The binder covers a surface near the C-terminus of the quinol monooxygenase YgiN from Thermosporothrix, where a helix leads through a short loop into a β-strand. This strand offers backbone groups for pairing, along with a mix of charged and aromatic side chains. All structures and binding outcomes here are computed predictions, and none comes from an experiment.

Target sequence: MSYIITAYWKAKTGQEEAILNILRQFVPLSRKEEGCLEYRVHRSVRDPCLFFLYEKYVSADEYEAHVNSSHFERFVTQEAMPLLEHRERAFYETLDI

Starting minibinder: MIEVEVRLKRYKNKNGVWYAAEIEIYDKESNYPVLIDVAEFAKELEEAMKLLEELAKSALKRVGLDSEGNLKKVHRYVEKAKKEFKKIIKAEQ

The two are predicted to dock like this:
Amino acid sequence: MSYIITAYWKAKTGQEEAILNILRQFVPLSRKEEGCLEYRVHRSVRDPCLFFLYEKYVSADEYEAHVNSSHFERFVTQEAMPLLEHRERAFYETLDI
Amino acid sequence: MIEVEVRLKRYKNKNGVWYAAEIEIYDKESNYPVLIDVAEFAKELEEAMKLLEELAKSALKRVGLDSEGNLKKVHRYVEKAKKEFKKIIKAEQ
Repeated sequence: MSYIITAYWKAKTGQEEAILNILRQFVPLSRKEEGCLEYRVHRSVRDPCLFFLYEKYVSADEYEAHVNSSHFERFVTQEAMPLLEHRERAFYETLDI
Repeated sequence: MIEVEVRLKRYKNKNGVWYAAEIEIYDKESNYPVLIDVAEFAKELEEAMKLLEELAKSALKRVGLDSEGNLKKVHRYVEKAKKEFKKIIKAEQ
């Protein structure tokens, strides 16, 4: 049963391009994780600082591996977080219907 | 029945020190304990908590968990955390 994360990243004013450049490096590495089934990034049509991330993993354990990865530490924790105003995550399971 | 946890994390990189104030909403009685996670980031602790309650309430509304009881619980836990984090702010001054 797949594990889904939705995330909203709100970049600080003027940092939206820096956040986009970080995502360009981070997302391909995340997609290479064996447990990552999908990783999609979207930007709001109304707010250029607002990004929506849709992530799908084999299980919650594989998401935890993603969060503990070296590329997560480098690109999310060390580089992105100080350029963000805030981040929200919500968690879902995929229904077989 | 939601549970609320508010945490402060202090980070350091080559560009200096910054703070993440984080609120997690979870249900210990379910197979999926974490329901939402909201974090705010800033160089100053008070700034990192400026919008935390508002953001958490908005996230609860998005997932249909914004009952009056849940919103009051979020308020209480954020206010408690602000009091606890004041000591850290004074130590930084």

At the outset, the binder's third strand pairs with the target strand, D37 facing target R89 and A39 facing target R87. Binder Y11 and W18 rest against the target helix, and binder F41 lies among target M81, L84, H86 and R87. Binder E22 and D37 form salt bridges to the target's arginines, while R62 forms one to target E88.

Each variant carries substitutions in the binder and is compared with the template, the best design so far. Below, residues numbered 77 or higher belong to the target, as does Y3; all others belong to the binder.

## Variant 1: W18F/L35I

W18F/L35I leaves predicted binding essentially unchanged. On the binder's second strand, the smaller F18 keeps tryptophan's contacts with target M81 and P82 but no longer reaches T77. I35, like the leucine before it, only grazes the target strand. Small gains elsewhere come with a looser fit of binder F41, and the starting design remains the template.

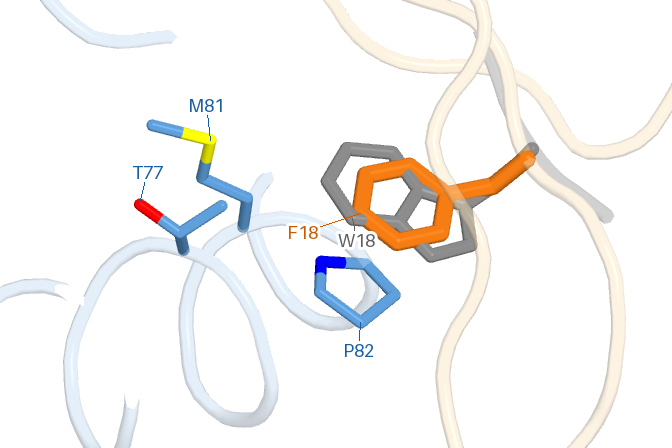
W18F beside target T77, M81 and P82, with the old side chain in gray, the new one in orange and target residues in blue. Here and below, any dashes link polar atoms that lie close in one sampled model; the description keeps to bonds found in a majority of the models.

## Variant 2: L35I/E47K

The predicted effect of L35I/E47K is negative. The binder shifts, and I35 takes over the backbone pairing with target R89 from D37. Binder N13 loses its hydrogen bond to target Q78, and V34 leaves F91. Position 47, in the binder's first helix, makes no lasting target contact with either charge. The rearrangement may cost more than it returns, and neither substitution is kept.

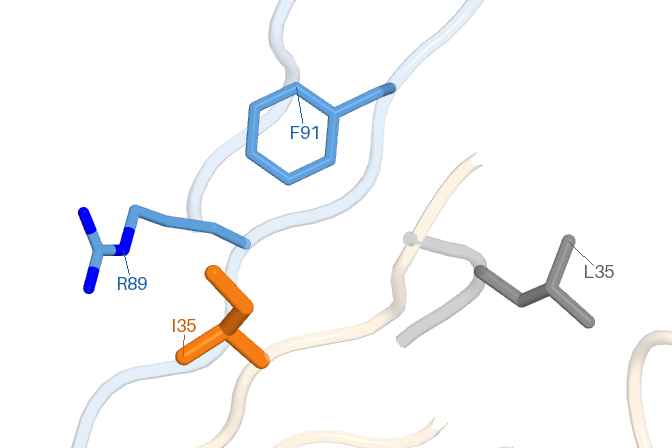
L35I near target R89 and F91, with the old binder overlaid on the new pose.

## Variant 3: W18F/A39F

W18F/A39F is predicted to improve binding. F18 again touches target M81 and P82. Where A39 only paired with the backbone of R87, F39 pairs with E85 and sets its ring among M81, L84, H86 and R87, the site F41 originally held. The strand pairing slides by two residues, bringing binder L35 opposite R89.

A ring anchored in this partly hydrophobic site plausibly stabilizes the new alignment, although A39F is not tested alone. This variant becomes the template.

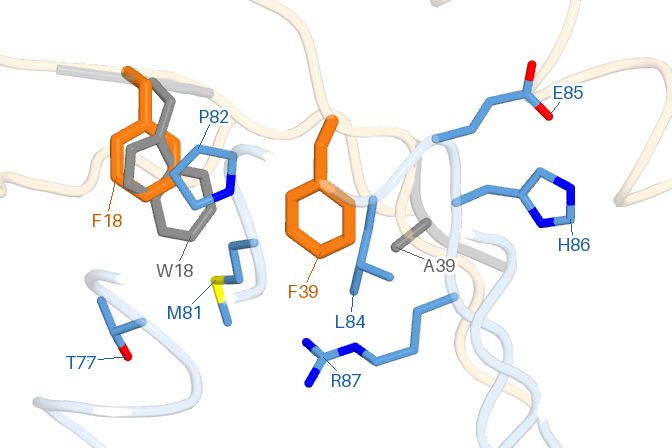
A39F and W18F with target M81, P82 and L84 to R87, the old binder overlaid on the new pose.

## Variant 4: L35I/E47K

On the new template, L35I/E47K has a positive predicted effect. I35 keeps leucine's backbone bond to target R89 and its contact with F91, and now also lies against R89. K47 stays clear of the target.

The same pair is unfavorable in variant 2, so context matters. Position 35 is now already paired, and a β-branched side chain, which favors strands, may reinforce that arrangement. Both substitutions join the template.

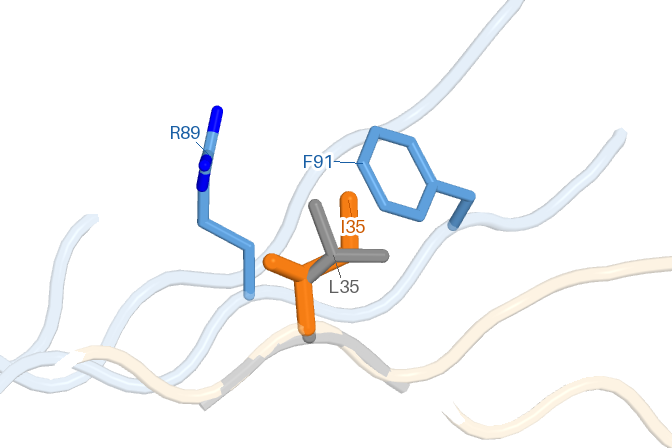
L35I beside target R89 and F91.

## Variant 5: I35P/D37E

I35P/D37E is predicted to impair binding severely, and no reliable bound arrangement emerges. In the template, I35 pairs with target R89, while D37 pairs with R87 and forms salt bridges to both arginines. Glutamate preserves the charge, but proline lacks the amide hydrogen used in strand pairing and is the likelier culprit. The template stands.

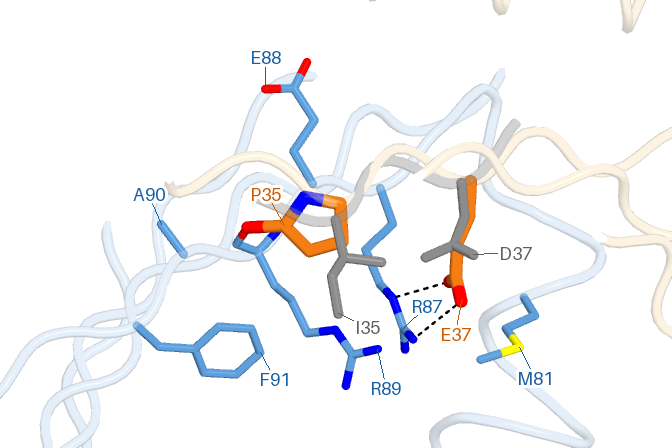
D37E and I35P with target R87 to F91.

## Variant 6: F18Y/L55F

For F18Y/L55F, the predicted effect is strongly negative. Y18 retains the contacts with target M81 and P82 and adds a hydrogen bond to the T77 backbone. F55, in the binder's first helix, touches target H86 as leucine does. The contacts do not explain the loss, but they show that an extra hydrogen bond need not bring a gain. The pair is discarded.

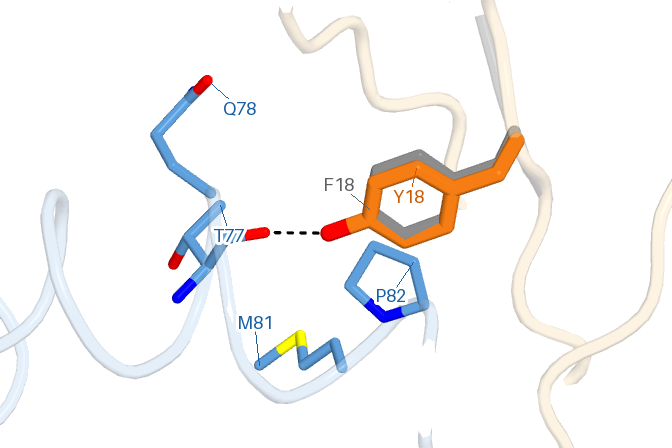
F18Y beside target T77, Q78, M81 and P82.

## Variant 7: D37Y/L55E

Predicted binding falls sharply with D37Y/L55E, and the binder cannot be placed with confidence. Tyrosine removes the charge that complements target R87 and R89, while glutamate puts a charge where leucine rests against H86. Either could be damaging, and neither is carried forward.

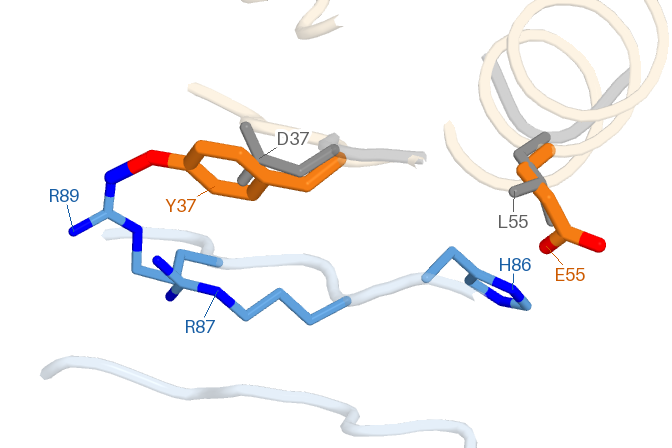
D37Y and L55E with target H86, R87 and R89.

## Variant 8: Y32N/F39H

Y32N/F39H has a large negative predicted effect. Y32, on the binder's third strand, touches target Y3, F91 and E93 and hydrogen-bonds to E93, whereas asparagine only brushes F91 and Y92. H39 stays in the phenylalanine's site and adds a bond to the M81 backbone, but loses contact with R87. A polar ring may suit the methionine and leucine here less well. The template is retained.

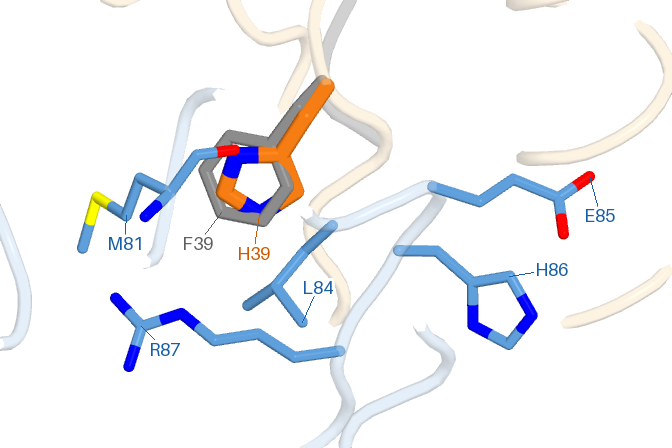
F39H among target M81, L84, E85, H86 and R87.

## Variant 9: Y32H/I35P

Y32H/I35P is predicted to weaken binding greatly, leaving no trustworthy model of the complex. Histidine replaces the tyrosine beside target Y3, F91 and E93, and proline again interrupts the segment that pairs with R89. The resemblance to variant 5 points toward proline, though Y32H may contribute. Both are dropped.

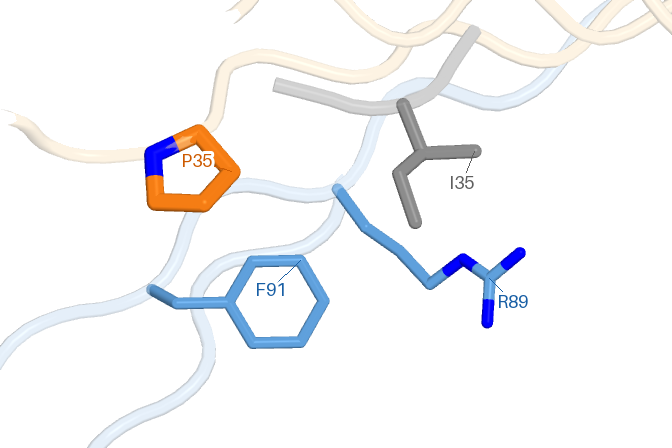
I35P near target R89 and F91, with the variant overlaid on the earlier design's pose.

## Variant 10: E22H/I36V

E22H/I36V is predicted to impair binding. On the binder's second strand, histidine gives up glutamate's salt bridge and scarcely reaches target R89. V36 still touches E88, but binder V34 no longer does, and Y32 loses its hydrogen bond to E93. The missing charge pair is a reasonable explanation, though not an isolated one. The template stays.

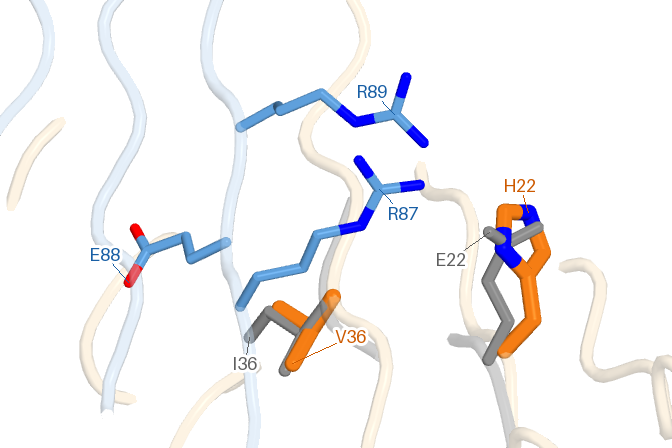
I36V and E22H with target R87, E88 and R89.

## Variant 11: Y11T/I35R

With Y11T/I35R, the predicted effect is markedly negative. Y11, on the binder's first strand, lies against target T77 and M81, but the short threonine hardly reaches the helix, and neighboring K12 loses its bond to Q78. R35 preserves the strand pairing yet brings a positive charge close to target R89. Lost packing and repulsion probably combine, and the variant is set aside.

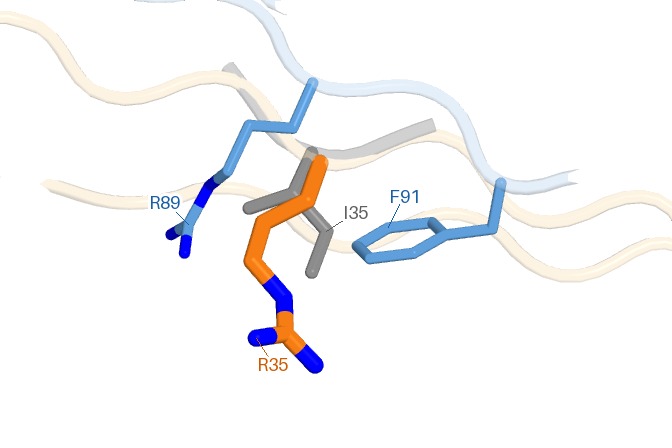
I35R beside target R89 and F91.

## Variant 12: I36H/D37E

A large loss of predicted binding follows I36H/D37E. H36 leaves target E88 and pairs with F91, while E37 lies against A90, without aspartate's salt bridges or its backbone bond to R87. The strand appears to slip out of alignment, so keeping the negative charge does not guarantee keeping its partners. Neither substitution is adopted.

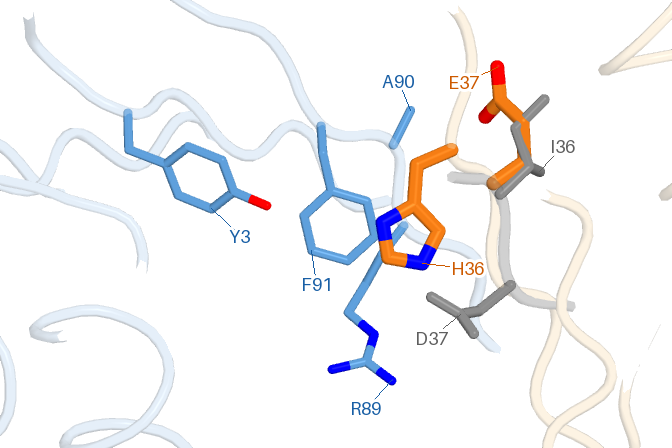
D37E and I36H with target R89, A90 and F91, the old binder overlaid on the new pose.

## Variant 13: F18Y/I36H

F18Y/I36H is predicted to impair binding heavily, and the modelled placement becomes unreliable. Both substitutions add polarity, one where F18 meets target M81 and P82, the other where I36 meets E88. Each also appears in an earlier unfavorable pair, which casts suspicion on both without separating them. The template is unchanged.

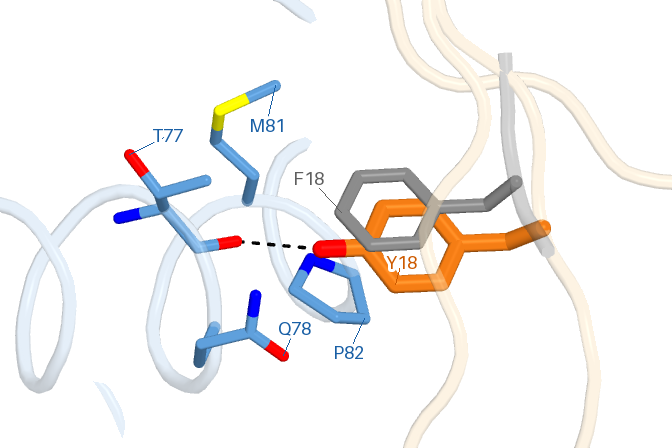
F18Y with target T77, Q78, M81 and P82.

## Variant 14: Y32A/L55I

The predicted effect of Y32A/L55I is strongly negative. Alanine keeps none of tyrosine's contacts with target Y3, F91 and E93, while I55 still touches H86. The missing ring is the visible change, but β-branched isoleucine may also sit less comfortably than leucine in the binder's helix. The pair is not kept.

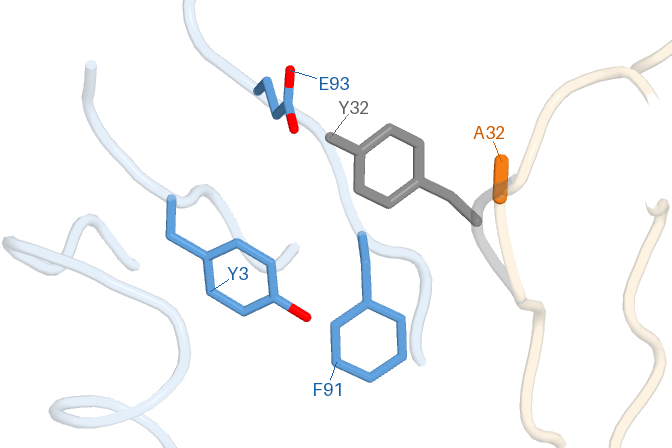
Y32A near target Y3, F91 and E93.

## Variant 15: I35A/F39S

I35A/F39S greatly reduces predicted binding. A35 maintains its contacts with target R89 and F91. S39 hydrogen-bonds to the M81 backbone but gives up the ring's packing and the pairing with E85. Binder Y32 also loses F91 and E93, and binder K9 approaches the like-charged R89. As with histidine at 39, a polar bond seems a poor exchange for hydrophobic bulk. The template holds.

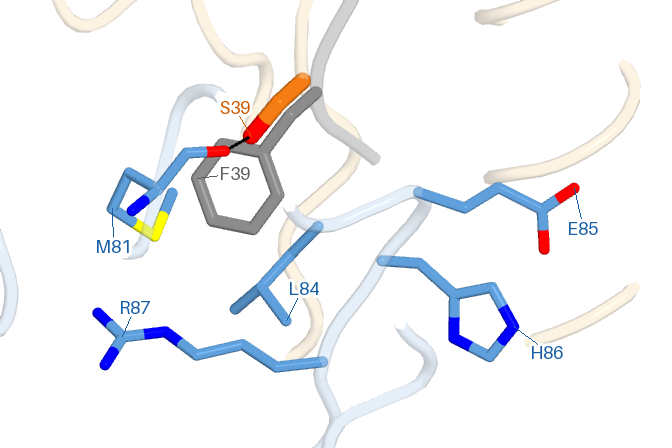
F39S among target M81, L84, E85, H86 and R87.

## Variant 16: K12R/I35Y

K12R/I35Y has a negative predicted effect. Binder R12 keeps lysine's backbone hydrogen bond to target Q78, and Y35 keeps isoleucine's contacts with R89 and F91. Only the packing of binder Y32 against E93 disappears, so the contacts offer little explanation. The template remains in place.

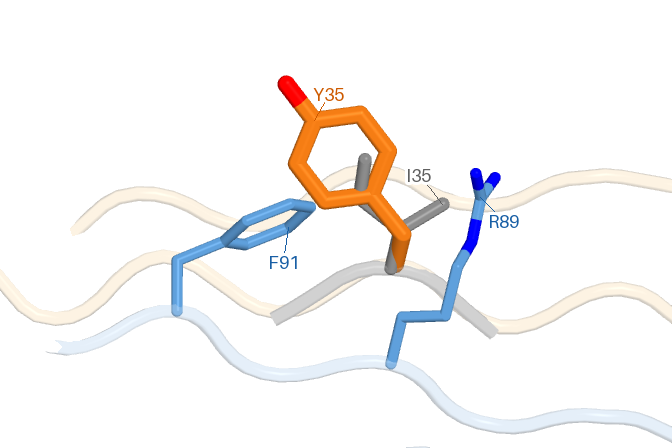
I35Y beside target R89 and F91.

## Variant 17: D37T/L55I

D37T/L55I is predicted to impair binding. Threonine preserves the backbone pairing with target R87 but cannot form salt bridges to R87 and R89, and I55 still meets H86. This suggests that aspartate's charge matters in addition to its backbone, although L55I may share the cost. Neither is retained.

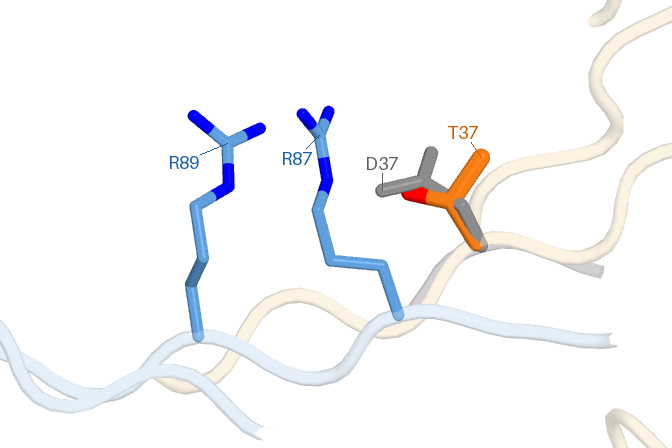
D37T beside target R87 and R89.

## Variant 18: P33L/F41K

The predicted effect of P33L/F41K is positive. L33 touches target F91, as proline does, and may give the third strand a more regular backbone. F41, in a loop, no longer has a stable target contact in this template, so lysine plausibly removes an unneeded hydrophobic group. Binder Y32 loses its contacts with F91 and E93, which suggests that these are dispensable here. This variant becomes the template.

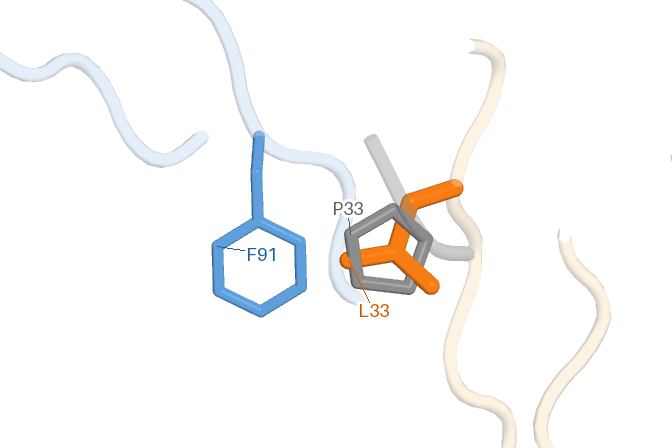
P33L beside target F91.

## The resulting design

The best design carries W18F/P33L/L35I/A39F/F41K/E47K. It is predicted to bind far better than the starting design, with a confidently modelled interface.

Final minibinder: MIEVEVRLKRYKNKNGVFYAAEIEIYDKESNYLVIIDVFEKAKELEKAMKLLEELAKSALKRVGLDSEGNLKKVHRYVEKAKKEFKKIIKAEQ

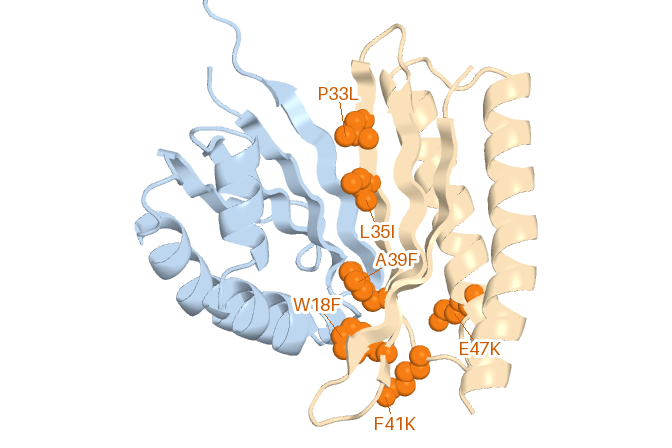
The whole final complex, with the target in pale blue, the binder in pale orange and side chains that differ from the start as orange spheres.

## What this target wants

The predictions favor a binder strand paired with target E85, R87 and R89 through positions 39, 37 and 35. Along it, they favor phenylalanine at 39 for the site around M81 and L84, isoleucine at 35 and leucine at 33 against F91, and an aliphatic residue at 36 against E88. Charges should be complementary, with binder D37 facing R87 and R89, E22 facing R89 and R62 facing E88. Aromatic Y11 and F18 cover the target helix, and L55 suits H86.

The predictions disfavor proline or positive charge at 35, small or polar residues at 39, histidine at 36, tyrosine at 18 and loss of the acids at 22 and 37. Replacements at 32 and 55 also fare poorly, although Y32 has no steady target contact in the final model. Because substitutions come in pairs, each of these preferences is an inference, and one that may depend on how the strands align.